Designing a minibinder against an RNA 3'-terminal phosphate cyclase domain-containing protein

Our target is an RNA 3'-terminal phosphate cyclase domain-containing protein from lamiids.

Target sequence: MGKVSYMKLKGSQNLRLRLLIATLSSKSIIVEDICADSTWPGLCPHEVSFLRLLEKVCDDCVVEINETGTKLKYKPGIIMGGRHLVHDCGVTRSISYFLEPLIVLGLFGKKPLAIRLKGNNFILMLVEVE

Starting binder: MSEKEEKIAEKIIKILRKRPSDGKRDYIAYLIMIDYVQELLENEELLELLDPEFVRLIIRIIRKRAFISGGGLSEDEEELVEKLEEVLEKKEQ

Folding the sequences together gives this model.
Amino acid sequence: MGKVSYMKLKGSQNLRLRLLIATLSSKSIIVEDICADSTWPGLCPHEVSFLRLLEKVCDDCVVEINETGTKLKYKPGIIMGGRHLVHDCGVTRSISYFLEPLIVLGLFGKKPLAIRLKGNNFILMLVEVE
Amino acid sequence: MSEKEEKIAEKIIKILRKRPSDGKRDYIAYLIMIDYVQELLENEELLELLDPEFVRLIIRIIRKRAFISGGGLSEDEEELVEKLEEVLEKKEQ
Repeated sequence: MGKVSYMKLKGSQNLRLRLLIATLSSKSIIVEDICADSTWPGLCPHEVSFLRLLEKVCDDCVVEINETGTKLKYKPGIIMGGRHLVHDCGVTRSISYFLEPLIVLGLFGKKPLAIRLKGNNFILMLVEVE
Repeated sequence: MSEKEEKIAEKIIKILRKRPSDGKRDYIAYLIMIDYVQELLENEELLELLDPEFVRLIIRIIRKRAFISGGGLSEDEEELVEKLEEVLEKKEQ
């Protein structure tokens, strides 16, 4: 009877913002043709890392990525937050790429979010929002 | 990684380490939210994805900030609210 509706999006543009808005709006999305015309098709390492971060801060989210990284199916979860979370952001983008959306997500979380971010400069950070 | 990105990250980390007051932390989050809303308003695809209840919440946050500051909405904030209200009208048709 009630079914999850997936909005189809194409390409790699604005992926961070798409994921942020989808999460905040509780809207499921399918992103296809991610960098499909590139020499290196599919999600970049920092984009995969951001998806892993979303999995840590959201309860019941589902992330499905095909073998080539060119198709992403994302069902947002509930922003629950938590304490003692640690995320390795990787080395391809600065911690600010991950921090900016986290600050916004923390505004809407049900619990305080305390997370340490490890990055290419080994910068650790704690974000708490009540 | 660019020098600009490192300076921004370093600045944010310094602010958070000092555990700023709720008001200062909320203002930083507000500014980031405003930047995202401005980018969102230039993208029809993202506007289509946007939930109307979240649009109402954004408008409420902007108006609450203006009320608390005592100065009312700035010209930029008035323009954003007007555009967001147009988005709501389209979604509720």

Every structure and binding outcome here is a computed prediction, with no experimental measurement behind it.

1. Our first mutant is I61K, and on this prediction it would make binding much stronger. In the starting design, Ile61 in the binder's fourth helix packs against the target's Phe108. Lysine keeps that contact, adds packing against the neighboring Leu107, and hydrogen bonds to the Leu107 backbone. The likely advantage is that its carbon chain can lie along a hydrophobic surface while its amino tip reaches a polar partner, which isoleucine cannot do. A salt bridge from binder Arg19 to target Glu128 disappears, but even so we carry I61K forward as the running best.

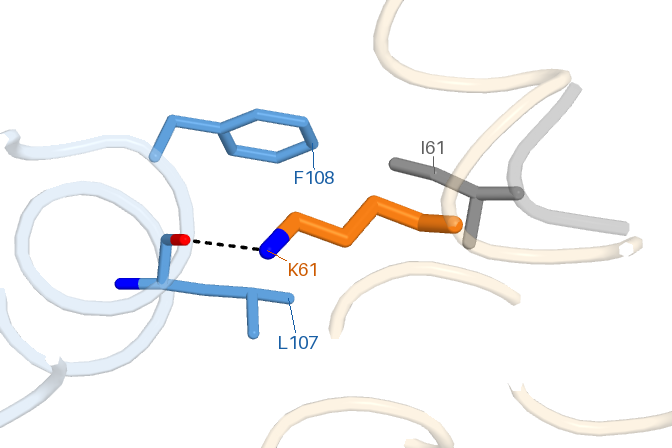
The I61K edit beside target Leu107 and Phe108, with the old side chain gray, the new one orange and the target's residues blue, as in all the close-ups. Throughout, dashed lines are the polar contacts of just the one model drawn; the discussion ignores those that don't recur across predictions.

2. When introduced into the running best, L49I/L50H is predicted to impair binding severely. Leu49, in the binder's third helix, had been nestled among the target's Met7, Arg18, Ile21, Ala22, Lys27 and Ile29, while Leu50 in the following loop touched Ile21. The mutant cannot be placed reliably on the target, so we have no new contacts to read. Isoleucine may branch in the wrong place for this pocket, or histidine may be too polar, but we cannot separate the two.

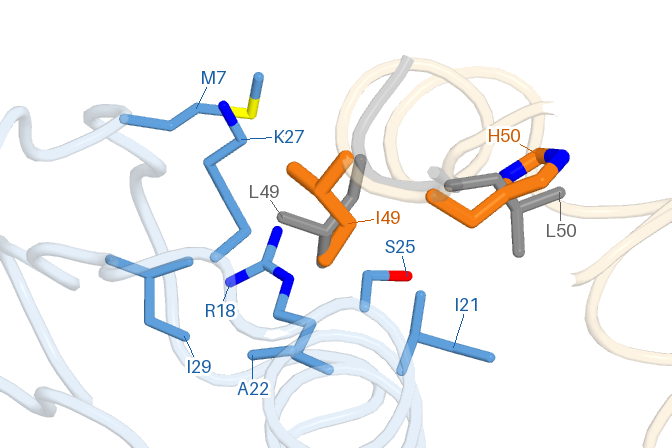
The L49I/L50H edits with nearby target residues, including Met7, Ile21, Ala22 and Ile29.

3. When we model R25L/L46Y, the complex is about as stable as the running best. Binder position 25, in the second helix, trades a glancing contact with target Glu128 for one with Ile103. In the third helix, Leu46 packed on the target's Leu17 and Arg18; tyrosine packs on Leu17 and Ile21 and hydrogen bonds to Asn14. Meanwhile, binder Leu49 loses part of its packing, and binder Glu5 comes close to the like charge of target Glu100. Gains and losses may cancel, and we keep neither edit.

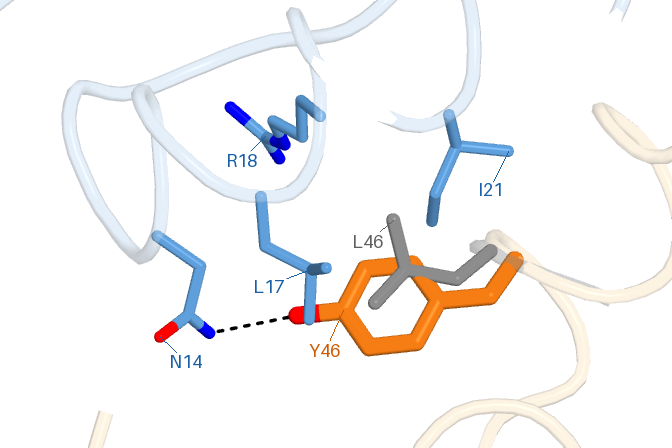
The L46Y edit with target Asn14, Leu17, Arg18 and Ile21.

4. On this prediction, I32V would leave binding essentially unchanged. Ile32, in the binder's second helix, rests on the target's Ile103 and Val104, and the shorter valine reaches only Ile103. Binder Tyr36 also swaps its hydrogen bond to target Glu100 for simple packing. A slightly smaller hydrophobic side chain seems to be tolerated, but with nothing gained we retain isoleucine.

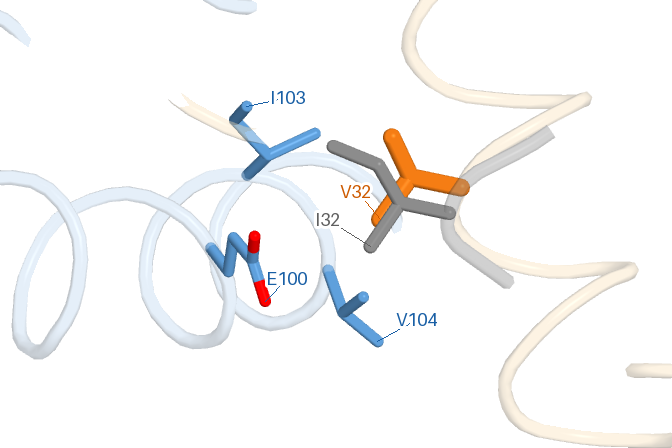
The I32V edit with target Glu100, Ile103 and Val104.

5. I13E, introduced into the running best, has no appreciable effect on predicted binding. Ile13, in the binder's first helix, packs against target Ser96, whereas glutamate finds no lasting partner. Burying a charge would normally be costly, so we can infer that this one stays in water and that the lost contact was worth little. We leave the edit behind.

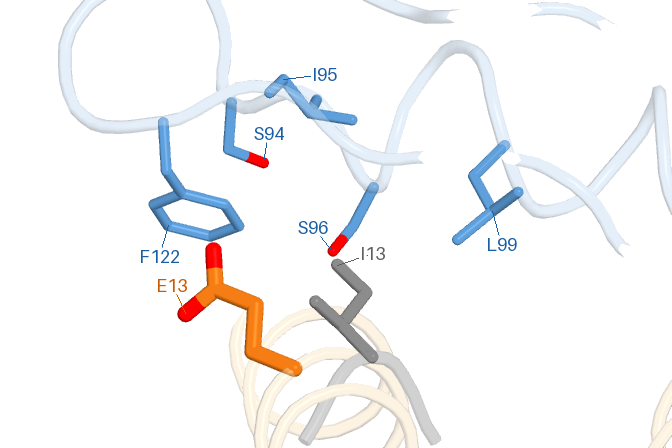
The I13E edit with nearby target residues, including Ile95, Ser96 and Leu99.

6. With I13A modeled at the same position, the stability of the complex is largely unaffected. Alanine gives up the contact with target Ser96 and touches Met125 instead. A branched, a charged and a tiny side chain have now fared alike, which suggests that the target asks little of binder position 13. Isoleucine stays.

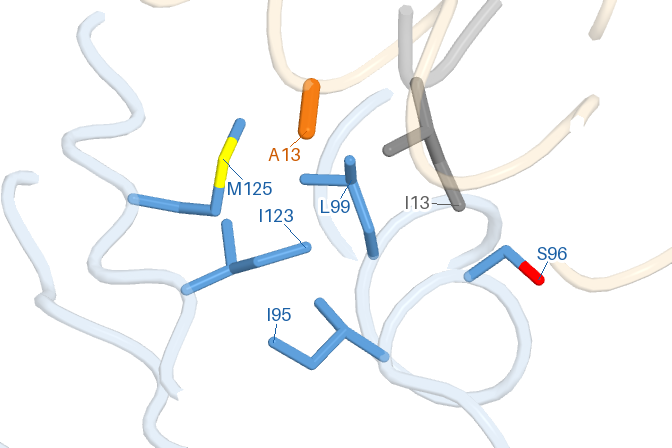
The I13A edit with nearby target residues, including Ser96, Leu99 and Met125.

7. Next comes L40V, which on this prediction would make binding stronger. Leu40, in the binder's second helix, only grazes target Ile21, yet the smaller valine packs against both Ile21 and Leu17. Its compact shape may let the helix settle more snugly on this hydrophobic patch. Farther away, binder Arg25 gains a hydrogen bond to the backbone of target Glu128, and binder Ile13 meets Met125, although binder Leu49 loses touch with Ile29. The running best now carries I61K/L40V.

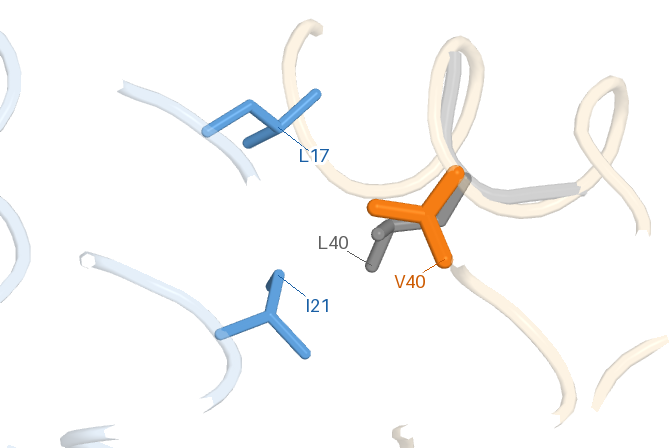
The L40V edit with target Leu17 and Ile21.

8. When introduced into this binder, A29M is expected to have little effect on binding. Ala29, in the second helix, packs on target Leu107, and methionine extends that contact to Ile103 and Val129. There is evidently room for a long, flexible side chain, but the contacts do not explain why the extra packing brings no benefit. We keep alanine.

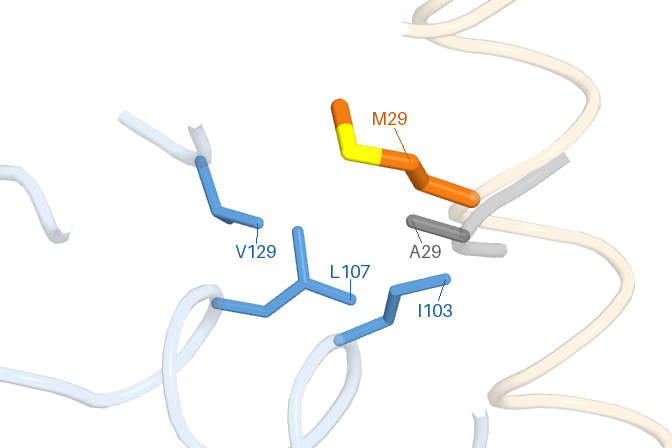
The A29M edit with target Ile103, Leu107 and Val129.

9. When I58V is modeled, the complex is neither clearly stabilized nor destabilized. Both side chains, in the binder's fourth helix, merely brush target Phe108. Elsewhere, binder Ile13 and Leu16 lose their packing on the target's Met125 and Leu99, and binder Arg25 loses its hydrogen bond. Those contacts appear dispensable, and the running best stays as it is.

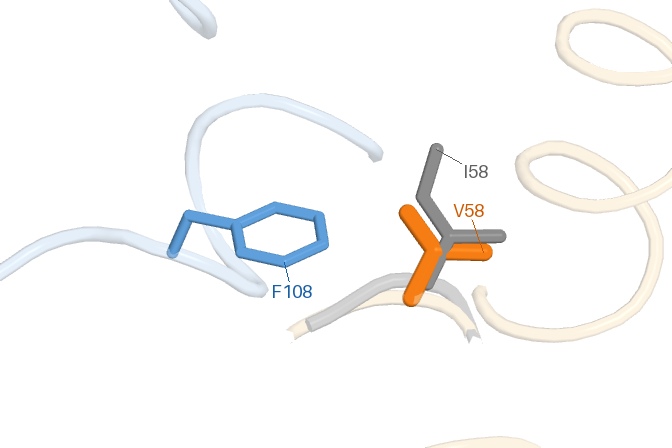
The I58V edit with target Phe108.

10. On this prediction, I12Y would make no real difference to binding. Ile12, in the binder's first helix, packs on target Leu99, while tyrosine makes no consistent contact. Binder Ile13 shifts from Met125 to Leu99, and binder Ala9 picks up target Glu100. The helix seems able to exchange one light contact for another, and we do not take up the edit.

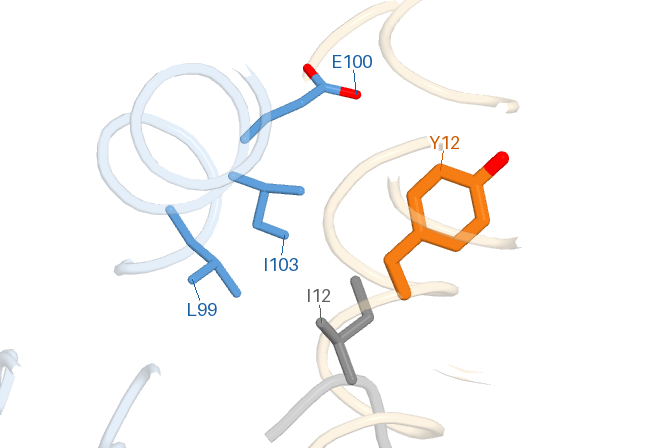
The I12Y edit with target Leu99, Glu100 and Ile103.

11. Introduced together, R17W/A29T is predicted to impair binding. Arg17, in the binder's first helix, hydrogen bonds to the backbone of target Leu124, and tryptophan replaces that bond with packing. Threonine at binder position 29 keeps target Leu107 and adds Ile103. The contacts of binder Ile13 with Met125 and Arg25 with Glu128 vanish too, but I58V lost those without harm. The cost could lie in Arg17's missing bond or in a hydroxyl placed against hydrophobic residues. We cannot say which, and we drop both edits.

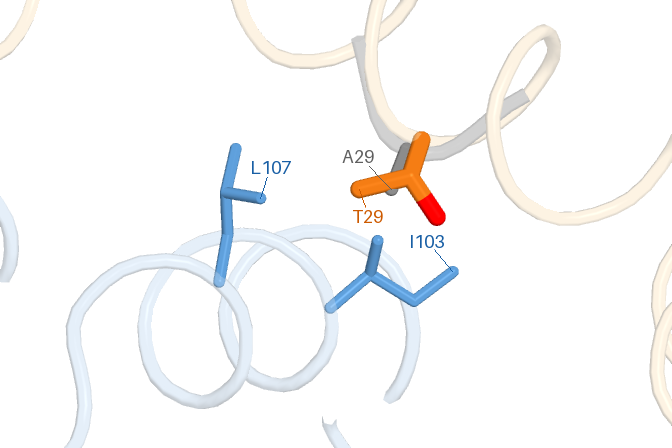
The A29T edit with target Ile103 and Leu107.

12. When we model R25M, the complex holds about as well as before. Binder Arg25 lies against target Glu128 and hydrogen bonds to its backbone; methionine gives that up and packs on Ile103. Either a polar or a hydrophobic contact apparently serves here, or neither matters much. Arginine remains.

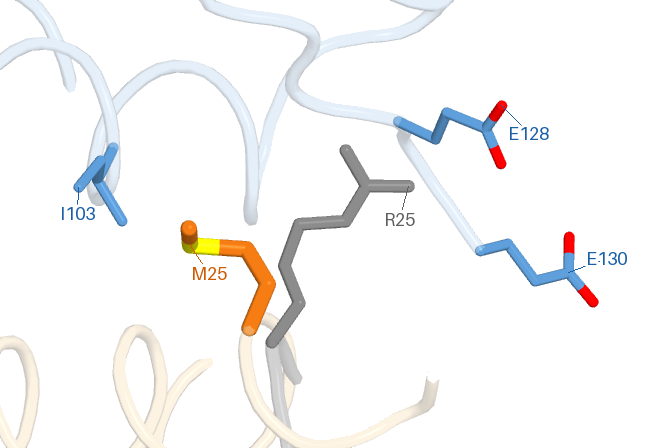
The R25M edit with target Ile103, Glu128 and Glu130.

13. On this prediction, L49K would make binding far weaker. In the running best, binder Leu49 sits among the target's Met7, Arg18, Ile21, Ala22 and Lys27. With lysine, no trustworthy binding arrangement emerges. We can infer that a positive charge is ill suited to a largely hydrophobic pocket bordered by arginine and lysine. This time the edit stands alone, so we can trace the damage to position 49, and we keep leucine.

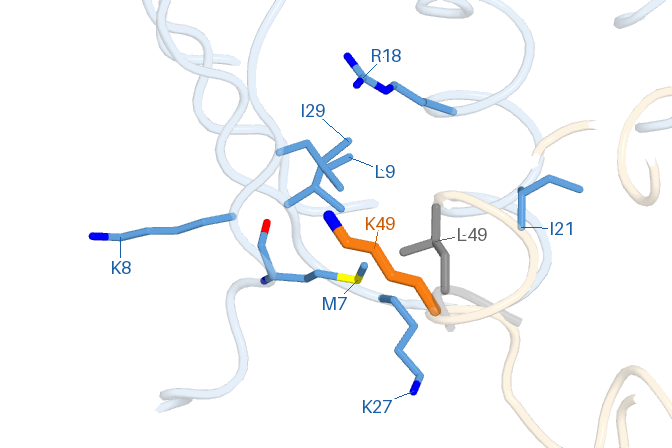
The L49K edit laid onto the earlier design's pose, with target residues including Met7, Arg18, Ile21 and Lys27.

14. When introduced into the running best, D26R/D51S improves predicted binding. Position 26, in the binder's second helix, has no persistent target contact as either aspartate or arginine. In the loop after the third helix, Ser51 packs on target Ser25 and keeps the backbone hydrogen bond that Asp51 made. The binder's first helix gains a contact with target Ser96 and loses those with Leu99 and Met125. None of this clearly explains the improvement. Both edits remove a negative charge, which may matter, but neither can take the credit alone. Both join the running best.

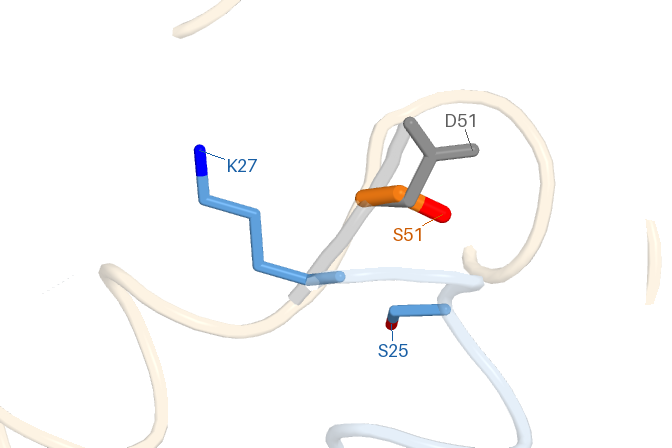
The D51S edit with target Ser25 and Lys27.

15. With L57Q modeled, the stability of the complex hardly changes. Leu57, in the binder's fourth helix, packs on target Phe108, and so does glutamine. Plausibly its carbon stem supplies the contact while its amide stays exposed to water. We stay with leucine.

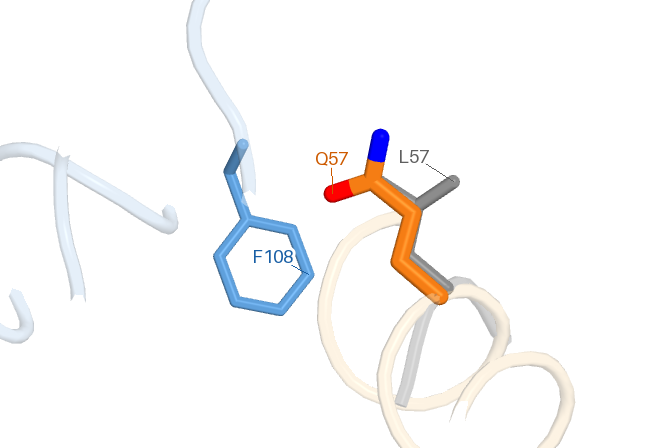
The L57Q edit with target Phe108.

16. On this prediction, V55I would leave binding much the same. Neither valine nor isoleucine at this position in the binder's fourth helix keeps in contact with the target, so the extra carbon presumably has nothing to offer the interface. We keep valine.

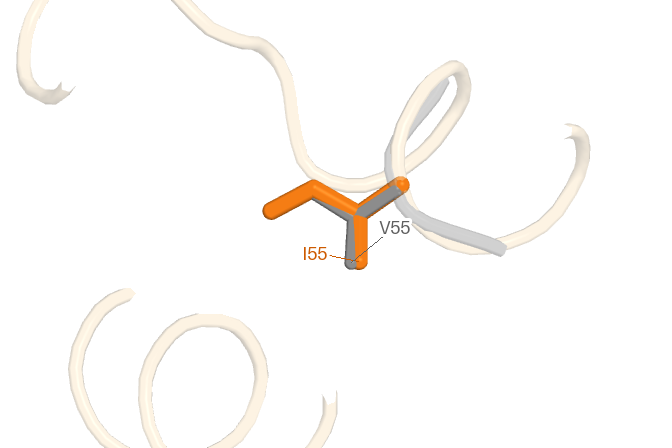
The V55I edit, with no target residue close enough to be drawn.

The best design overall is mutant 14, which carries D26R/L40V/D51S/I61K. Its interface is modeled with confidence, and it is predicted to bind far better than the starting design.

Final binder: MSEKEEKIAEKIIKILRKRPSDGKRRYIAYLIMIDYVQEVLENEELLELLSPEFVRLIIRKIRKRAFISGGGLSEDEEELVEKLEEVLEKKEQ

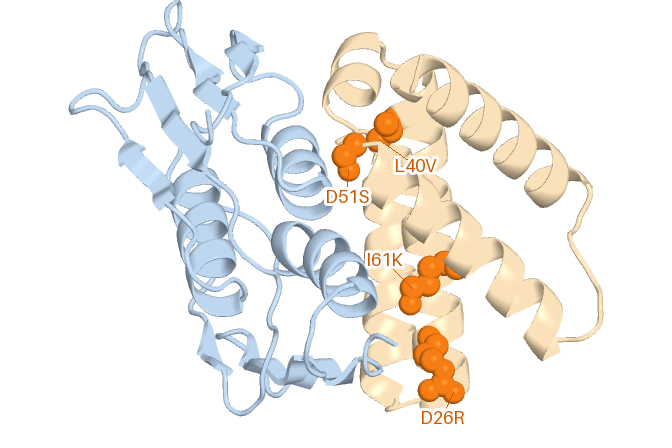
The whole final complex, with the target pale blue, the binder pale orange and the side chains that differ from the start as orange spheres.

So what does this target want? The predictions favor hydrophobic cover over two areas. Around the target's Leu17, Ile21 and Ala22, they favor leucine at binder position 49 and a compact valine at 40, alongside Leu46. Over the target's Ile103, Val104, Leu107 and Phe108, the binder lays Ala29, Ile32, Met33, Phe54 and Leu57. Here the favored addition is lysine at 61, which can both pack and reach the target's backbone.

Binder Tyr36 spans the two areas and hydrogen bonds to target Glu100, while binder Glu45 and Lys64 form salt bridges with target Arg18 and Glu130. These appear in the final model, though no edit tests them directly. The predictions also favor Arg26 and Ser51 as a pair, whereas the substitutions tried at binder positions 12, 13, 25, 55 and 58 offer little.

Above all, the predictions argue against lysine at 49 and against L49I/L50H, and less strongly against R17W/A29T. They also caution us that a larger side chain with more contacts need not make a better binder.